Substitutions in a minibinder against a Ureaplasma phosphocarrier protein

The target is an HPr family phosphocarrier protein from Ureaplasma.

Target sequence: MVRRKYIIKAKVEDFIKCISSLVNQTCDFSSSIKVHANNMKADGKSIINIMALGIVENTAVEFVANGDDEHEAIQRIHEILERYEVI

Starting binder: DDEEDEEFKILLKLLQNPDELDVAEVIKAIQLFIRIFRAVAAAAGDDDDDDDDVDVNSLIEAALRRRLSGPEFKEVKRVLKKLDKKLRKLLQ

Here is the predicted structure of the unmutated complex.
């Protein structure tokens, strides 16, 4: 199980654009993905679940990957967050 | 309050014909749902001391049950799952 924590540095509308890419790519991994924010946890493979977390600028978000490809999944999530400049 | 009830009515109108929604309308429906959901979550969270974060799906069920009958609840859950898949395809 691997986890990484971030502070979101983008406005909510920019983060929504990032969510679609996150979900589409995380669905390719066999690992389970959980997203934690605002005292809630969401399925990292569901756009609606992640949006329900209510992530805004300066929100602490933690990604948790658990499975055979957990390291690759976490690294991919990091790359997506950087590409969209939300961290 | 009265503003939350109006937002819920707008949400239900959007969900009546989910296949006819464009990307902007799907996003609006989800954003309205999230606003209503957060009001319910805030009220529930004040009475819960937990070491674990709350599963979003449990909070979604609580928010919907406050306003919907059993059959309406099941239909809205089904539509929300459909919108999740639709949004993935539209933003792909």
């Amino acid at each position: 199980m691997v986890r990484r924590k971030y502070i979101i540095k983008a406005k909510v509308e920019d983060f929504i654009k990032c969510i679609s890419s996150l979900v589409n790519q995380t669905c390719d991994f066999s690992s389970s993905i959980k997203v934690h924010a605002n005292n809630m946890k969401a399925d990292g493979k569901s756009i609606i679940n992640i949006m329900a977390l209510g992530i805004v600028e300066n929100t602490a978000v933690e990604f948790v990957a658990n499975g055979d490809d957990e390291h690759e999944a976490i690294q991919r999530i990091h790359e997506i967050l950087e590409r969209y400049e939300v961290i | 309050d009265d503003e939350e009830d109006e937002e819920f009515k707008i949400l239900l109108k959007l969900l009546q014909n989910p296949d006819e929604l464009d990307v902007a309308e799907v996003i609006k429906a989800i954003q309205l749902f999230i606003r209503i959901f957060r009001a319910v979550a805030a009220a529930a969270g004040d009475d819960d001391d937990d070491d674990d974060d709350v599963d979003v799906n449990s909070l979604i069920e609580a928010a919907l049950r406050r306003r919907l009958s059993g059959p309406e609840f099941k239909e809205v859950k089904r539509v929300l799952k459909k919108l999740d898949k639709k949004l993935r395809k539209l933003l792909q």

Every structure and effect described here comes from computational prediction rather than measurement.

The first variant puts asparagine in place of the binder's Val54, glutamine in place of Asn57, glutamate in place of Ser58 and glutamate in place of Asp84. It would seem that these leave predicted affinity higher than at the start, so this becomes the reference, the design that later variants build on and are compared with. Loop residue 54 keeps its backbone hydrogen bonds to target Asn39 and Lys41. In helix 3, residue 57 still bonds to target Asn49, while 58 makes no lasting contact. In helix 4, Glu84 retains the bonds to target Ser46 and the Ile47 backbone and now also packs against Ile47. Its extra reach may help, but the four substitutions share the credit.

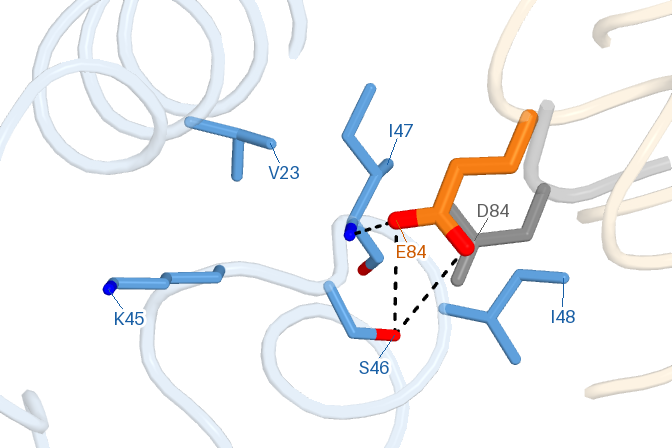
Glutamate in place of Asp84 near target Ser46, Ile47 and Ile48, with the old side chain gray, the new one orange and the target blue. These views use one predicted model apiece and draw its polar contacts as dashes; only those that persist from model to model count as bonds in the text.

Our calculations indicate that leucine in place of Ile30, in binder helix 2, is roughly neutral toward complex formation. Both isomers rest against target Ile48 and Met51, suggesting that this greasy patch accepts either shape. Binder Asp55 and Leu80 lose contacts at little apparent cost, and the reference stands.

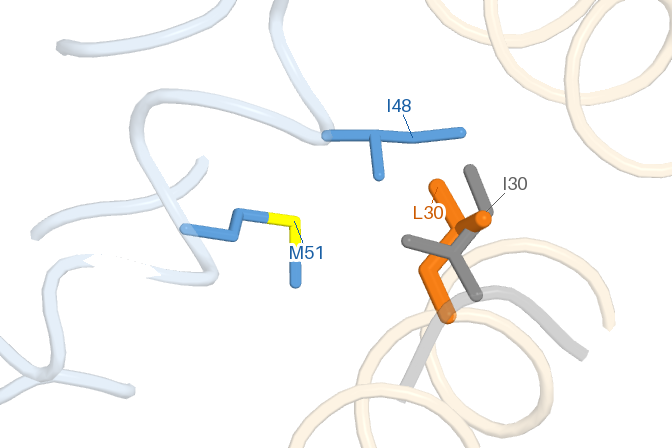
Leucine in place of Ile30, beside target Ile48 and Met51.

A variant with histidine in place of Arg38, glutamate in place of Asp55, phenylalanine in place of Leu80 and arginine in place of Glu84 is predicted to be far less able to bind. No reliable arrangement of the complex emerges. In the reference, binder Arg38 in helix 2 bonds to the backbone of target Ala52, Asp55 touches target Lys41, and Leu80 in helix 4 touches target Ile48. Reversing the charge at 84 is one suspect, since arginine cannot accept hydrogen bonds as a carboxylate does.

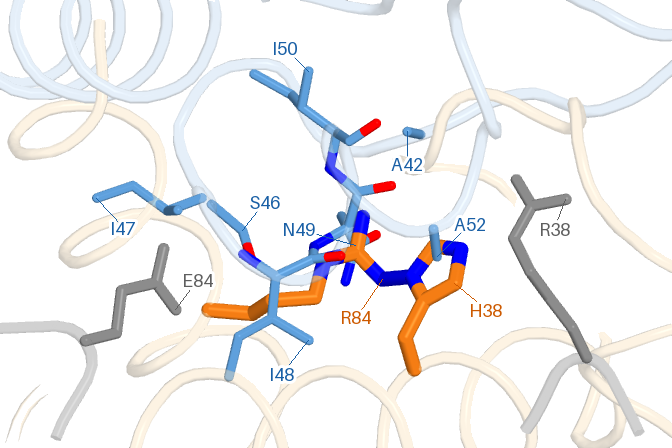
Arginine in place of Glu84 and histidine in place of Arg38, overlaid on the reference pose near target Ser46, Ile47 and Ala52.

For leucine in place of Phe33, histidine in place of Ile34, tyrosine in place of Asp53 and phenylalanine in place of Leu87, the prediction is impaired binding. In helix 2, Leu33 loses target Ile48, and His34 gives up target Met51 while gaining a bond to the Ala52 backbone. Tyr53, in the loop, lacks aspartate's hydrogen bond to target His36. Phe87, in helix 4, adds target Met51 to its contact with Ile47. The gains apparently do not repay the losses.

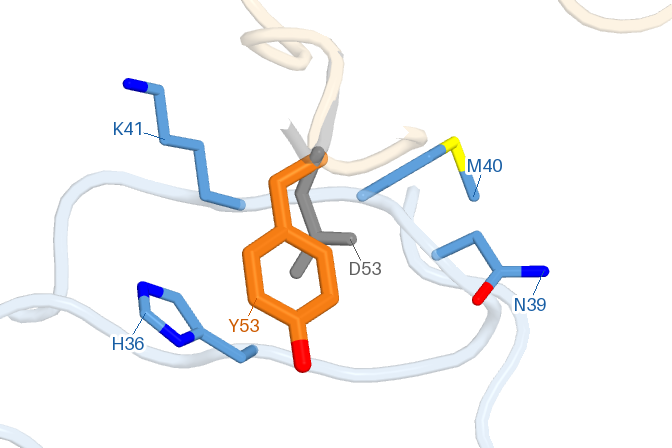
Tyrosine in place of Asp53, with target His36, Asn39, Met40 and Lys41.

It would seem that glutamine in place of Asn54, histidine in place of Asp55, leucine in place of Gln57 and threonine in place of Glu84 leave predicted affinity much lower. The binder finds no dependable pose. Leucine's side chain cannot reproduce the bond to target Asn49, and threonine may be too short for the bonds around target Ser46, though neither substitution is tested alone.

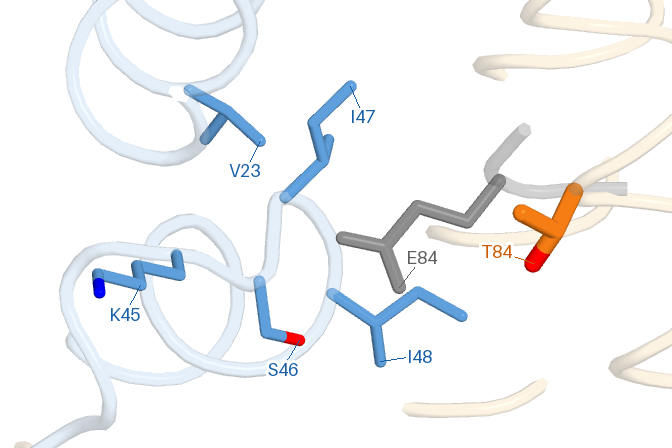
Threonine in place of Glu84, overlaid on the reference pose near target Ser46, Ile47 and Ile48.

Our calculations indicate that lysine in place of Arg38 with tyrosine in place of Leu87 strongly disfavors complex formation. Lys38 keeps the positive charge but loses the bond to the target's Ala52 backbone and only grazes Gly54. Tyr87 still meets target Ile47, while binder Ile30 and Ile34 lose Ile48 and Ala52 respectively. Arginine's longer, forked tip may matter, or the ring at 87 may unsettle the fit.

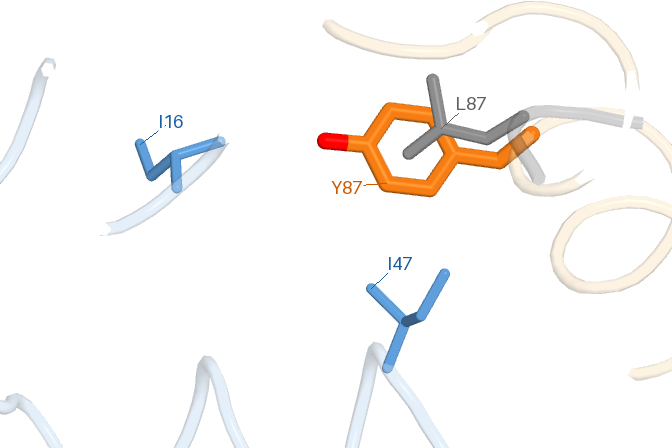
Tyrosine in place of Leu87, with target Ile16 and Ile47.

The variant with tyrosine in place of Glu84 and glutamate in place of Arg88 is expected to be much less able to bind. Its placement on the target is uncertain. In the reference, Arg88 in helix 4 lies against target Val23, Asn24, Cys27 and Ile47 and hydrogen-bonds to Asn24. Changing it together with Glu84 plausibly removes both polar anchors of this helix.

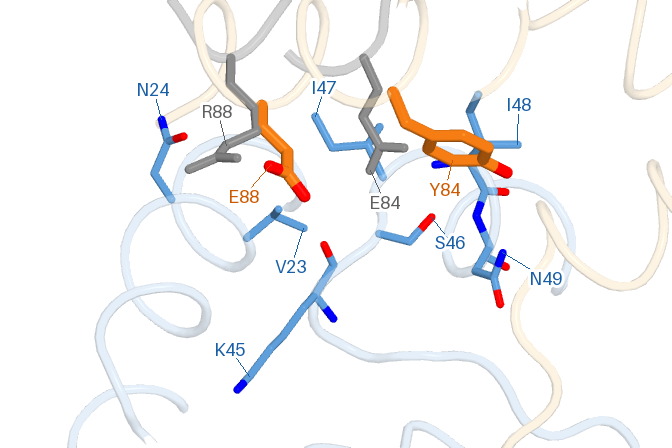
Tyrosine in place of Glu84 and glutamate in place of Arg88, overlaid on the reference pose near target Asn24, Ser46 and Ile47.

For tryptophan in place of Phe33, the prediction is severely impaired binding. Phenylalanine touches target Ile48, whereas tryptophan holds no stable contact. Binder Ile30 also loses Ile48, and the backbone of Arg88 loses its bond to target Asn24. Since the smaller leucine also missed Ile48, this position seems to need a particular size and shape.

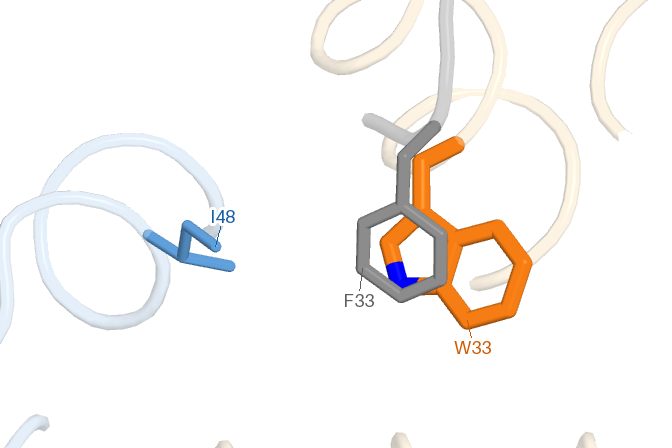
Tryptophan in place of Phe33, with target Ile48.

It would seem that serine in place of Phe37 with isoleucine in place of Leu87 leaves predicted affinity far lower. The small, polar serine in helix 2 gives up the ring's contact with target Ala52. Ile87 keeps target Ile47, but neighboring Arg88 loosens its hold on target Asn24. Lost hydrophobic bulk at 37 is a reasonable explanation, although branching at 87 could contribute.

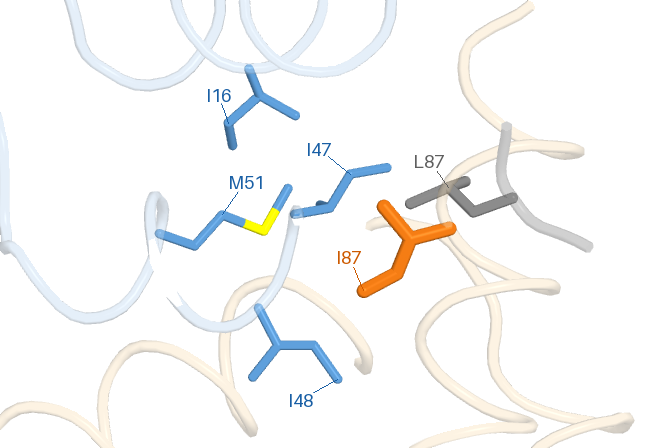
Isoleucine in place of Leu87, with target Ile16, Ile47, Ile48 and Met51.

Our calculations indicate that glutamate in place of Asp46 is about neutral toward complex formation, so it is not kept. This binder loop residue has no persistent target contact in either form, and the charge is conserved. Binder Ile30 loses target Ile48 without an evident penalty.

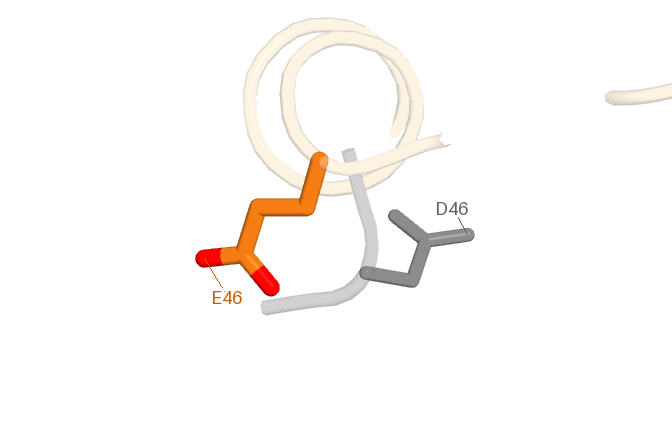
Glutamate in place of Asp46, with the earlier binder overlaid on the new pose.

The variant with leucine in place of the binder's Asp47 is predicted to be better able to bind, and it becomes the reference. Aspartate makes no steady contact from this acidic loop, while leucine just brushes target Met40. A nonpolar side chain suits methionine, but so faint a contact hardly explains the gain.

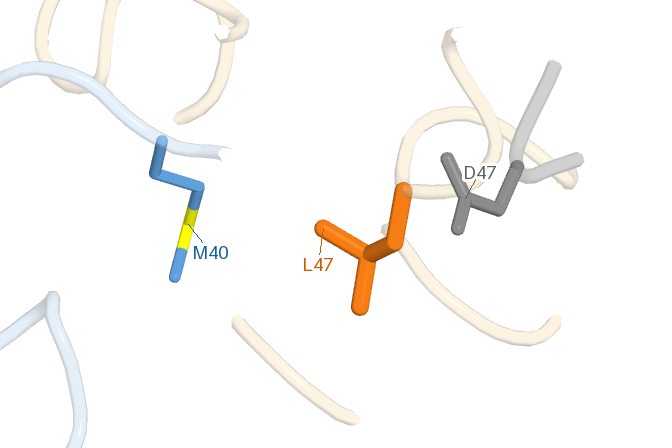
Leucine in place of Asp47, with target Met40.

For leucine in place of Ile30 with methionine in place of Val76, the prediction is improved binding, and both are carried forward in a new reference. Leu30 still packs against target Ile48 and Met51, and residue 76 in helix 4 stays off the target. Binder Leu87 newly reaches target Ile16. Leucine alone was neutral in an earlier background, so Met76 or the combination may act indirectly by adjusting how the helices sit.

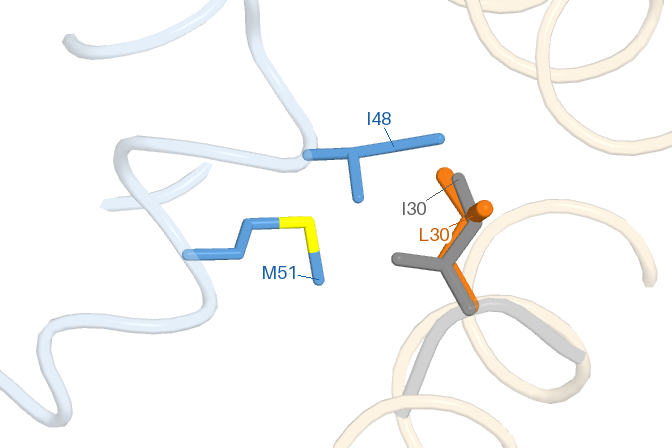
Leucine in place of Ile30, next to target Ile48 and Met51.

It would seem that proline in place of Asn54 leaves predicted affinity lower. Proline adds packing against target Met40 and keeps the backbone bond to Lys41, but loses the one to Asn39. Valine and asparagine both make the two bonds, so the likely cause is proline's lack of a backbone NH to donate.

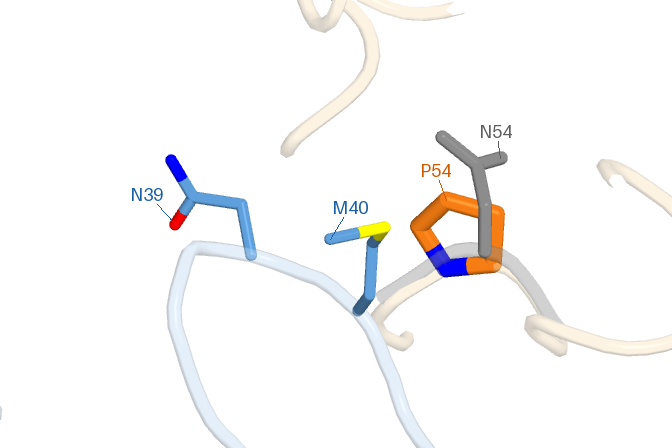
Proline in place of Asn54, with target Asn39 and Met40.

Our calculations indicate that tyrosine in place of Leu80 strongly disfavors complex formation. Tyrosine keeps target Ile48 and adds a hydrogen bond to Asn49, and binder Leu83 and Leu87 also gain Ile48. However, Phe33 loses Ile48, Leu87 loses target Ile16, and the Arg88 backbone lets go of target Asn24. The ring probably shifts the surrounding packing, at a cost one new bond cannot offset.

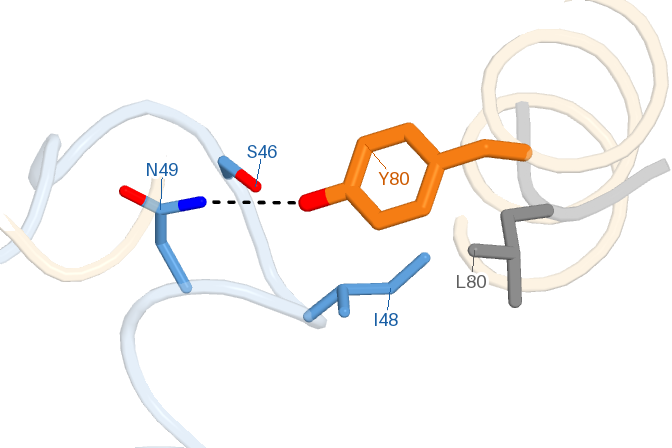
Tyrosine in place of Leu80, with target Ser46, Ile48 and Asn49.

A variant with phenylalanine in place of Leu30, serine in place of Arg38, tyrosine in place of Asp53 and leucine in place of Arg88 is expected to be far less able to bind. Phe30 retains target Ile48 and Met51, and Tyr53 spreads from target Lys41 onto His36, Asn39 and Met40. Yet Ser38 loses the bond to target Ala52, and Leu88 packs without bonding to target Asn24. Binder Ile27, Phe37 and Leu87 also shed contacts. The missing arginine bonds may matter, but blame cannot be assigned.

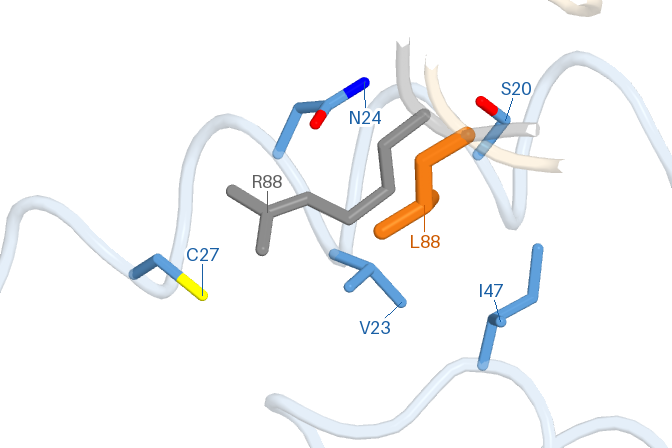
Leucine in place of Arg88, with target Ser20, Val23, Asn24, Cys27 and Ile47.

For valine in place of Leu30, the prediction is weaker binding. Valine still touches target Ile48 and Met51, but binder Phe33 and Leu80 lose Ile48, and Phe37 loses target Ala52. One carbon smaller than leucine or isoleucine, it may underfill the space and disturb its neighbors.

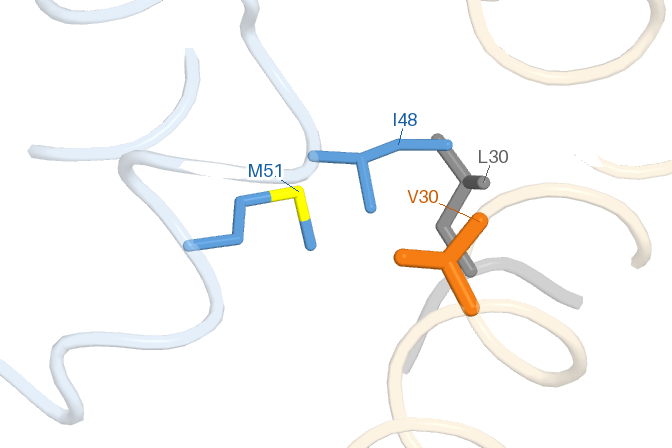
Valine in place of Leu30, with target Ile48 and Met51.

It would seem that asparagine in place of Asp55 with methionine in place of Arg88 leaves predicted affinity lower. Residue 55 only skims the target near Lys41 either way. Met88 preserves packing against target Val23, Asn24 and Ile47 and its own backbone bond to Asn24, but lacks arginine's side-chain bond. That loss may explain the drop, though the charge removed at 55 could also count.

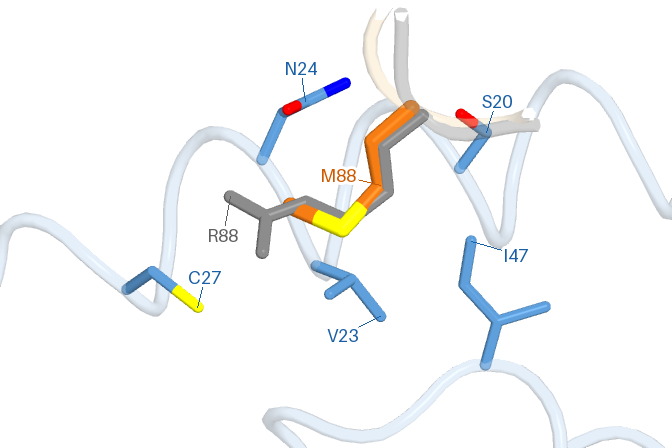
Methionine in place of Arg88, with target Ser20, Val23, Asn24, Cys27 and Ile47.

The best design overall carries Leu30, Leu47, Asn54, Gln57, Glu58, Met76 and Glu84. It is predicted to bind far better than the starting binder, with a confidently modelled interface.

Final binder: DDEEDEEFKILLKLLQNPDELDVAEVIKALQLFIRIFRAVAAAAGDLDDDDDDNDVQELIEAALRRRLSGPEFKEMKRVLKKLEKKLRKLLQ

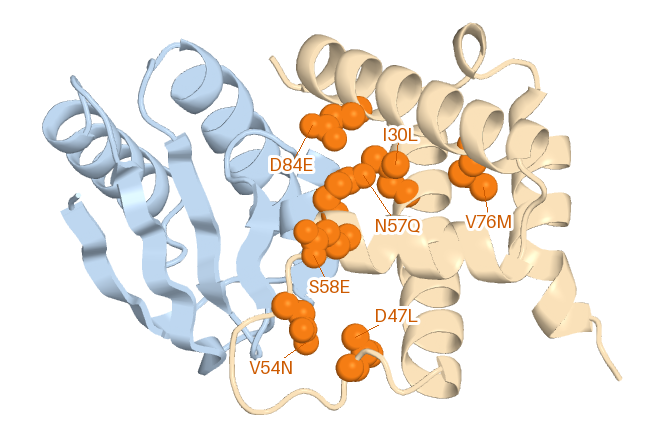
The whole final complex, with the target pale blue, the binder pale orange and side chains that differ from the start as orange spheres.

The predictions favor a closely fitted hydrophobic face over target Ile47, Ile48, Met51 and Ala52. On the binder, that means leucine or isoleucine at 30, phenylalanine at 33 and 37, isoleucine at 34, and leucine at 80 and 87. They also favor a loop whose backbone pairs with target Asn39 and Lys41 through residues 54 and 56, with Val56 and Leu59 covering target Met40.

Around that face, the preferred design has a carboxylate at 84 for target Ser46 and the adjoining backbone, an amide at 57 for Asn49, and arginines at 38 and 88 for Ala52 and Asn24. These polar preferences are less certain, because each comes from variants with several substitutions. The clearest predicted penalties are for tryptophan at 33, tyrosine at 80, valine at 30 and proline at 54, each tested alone.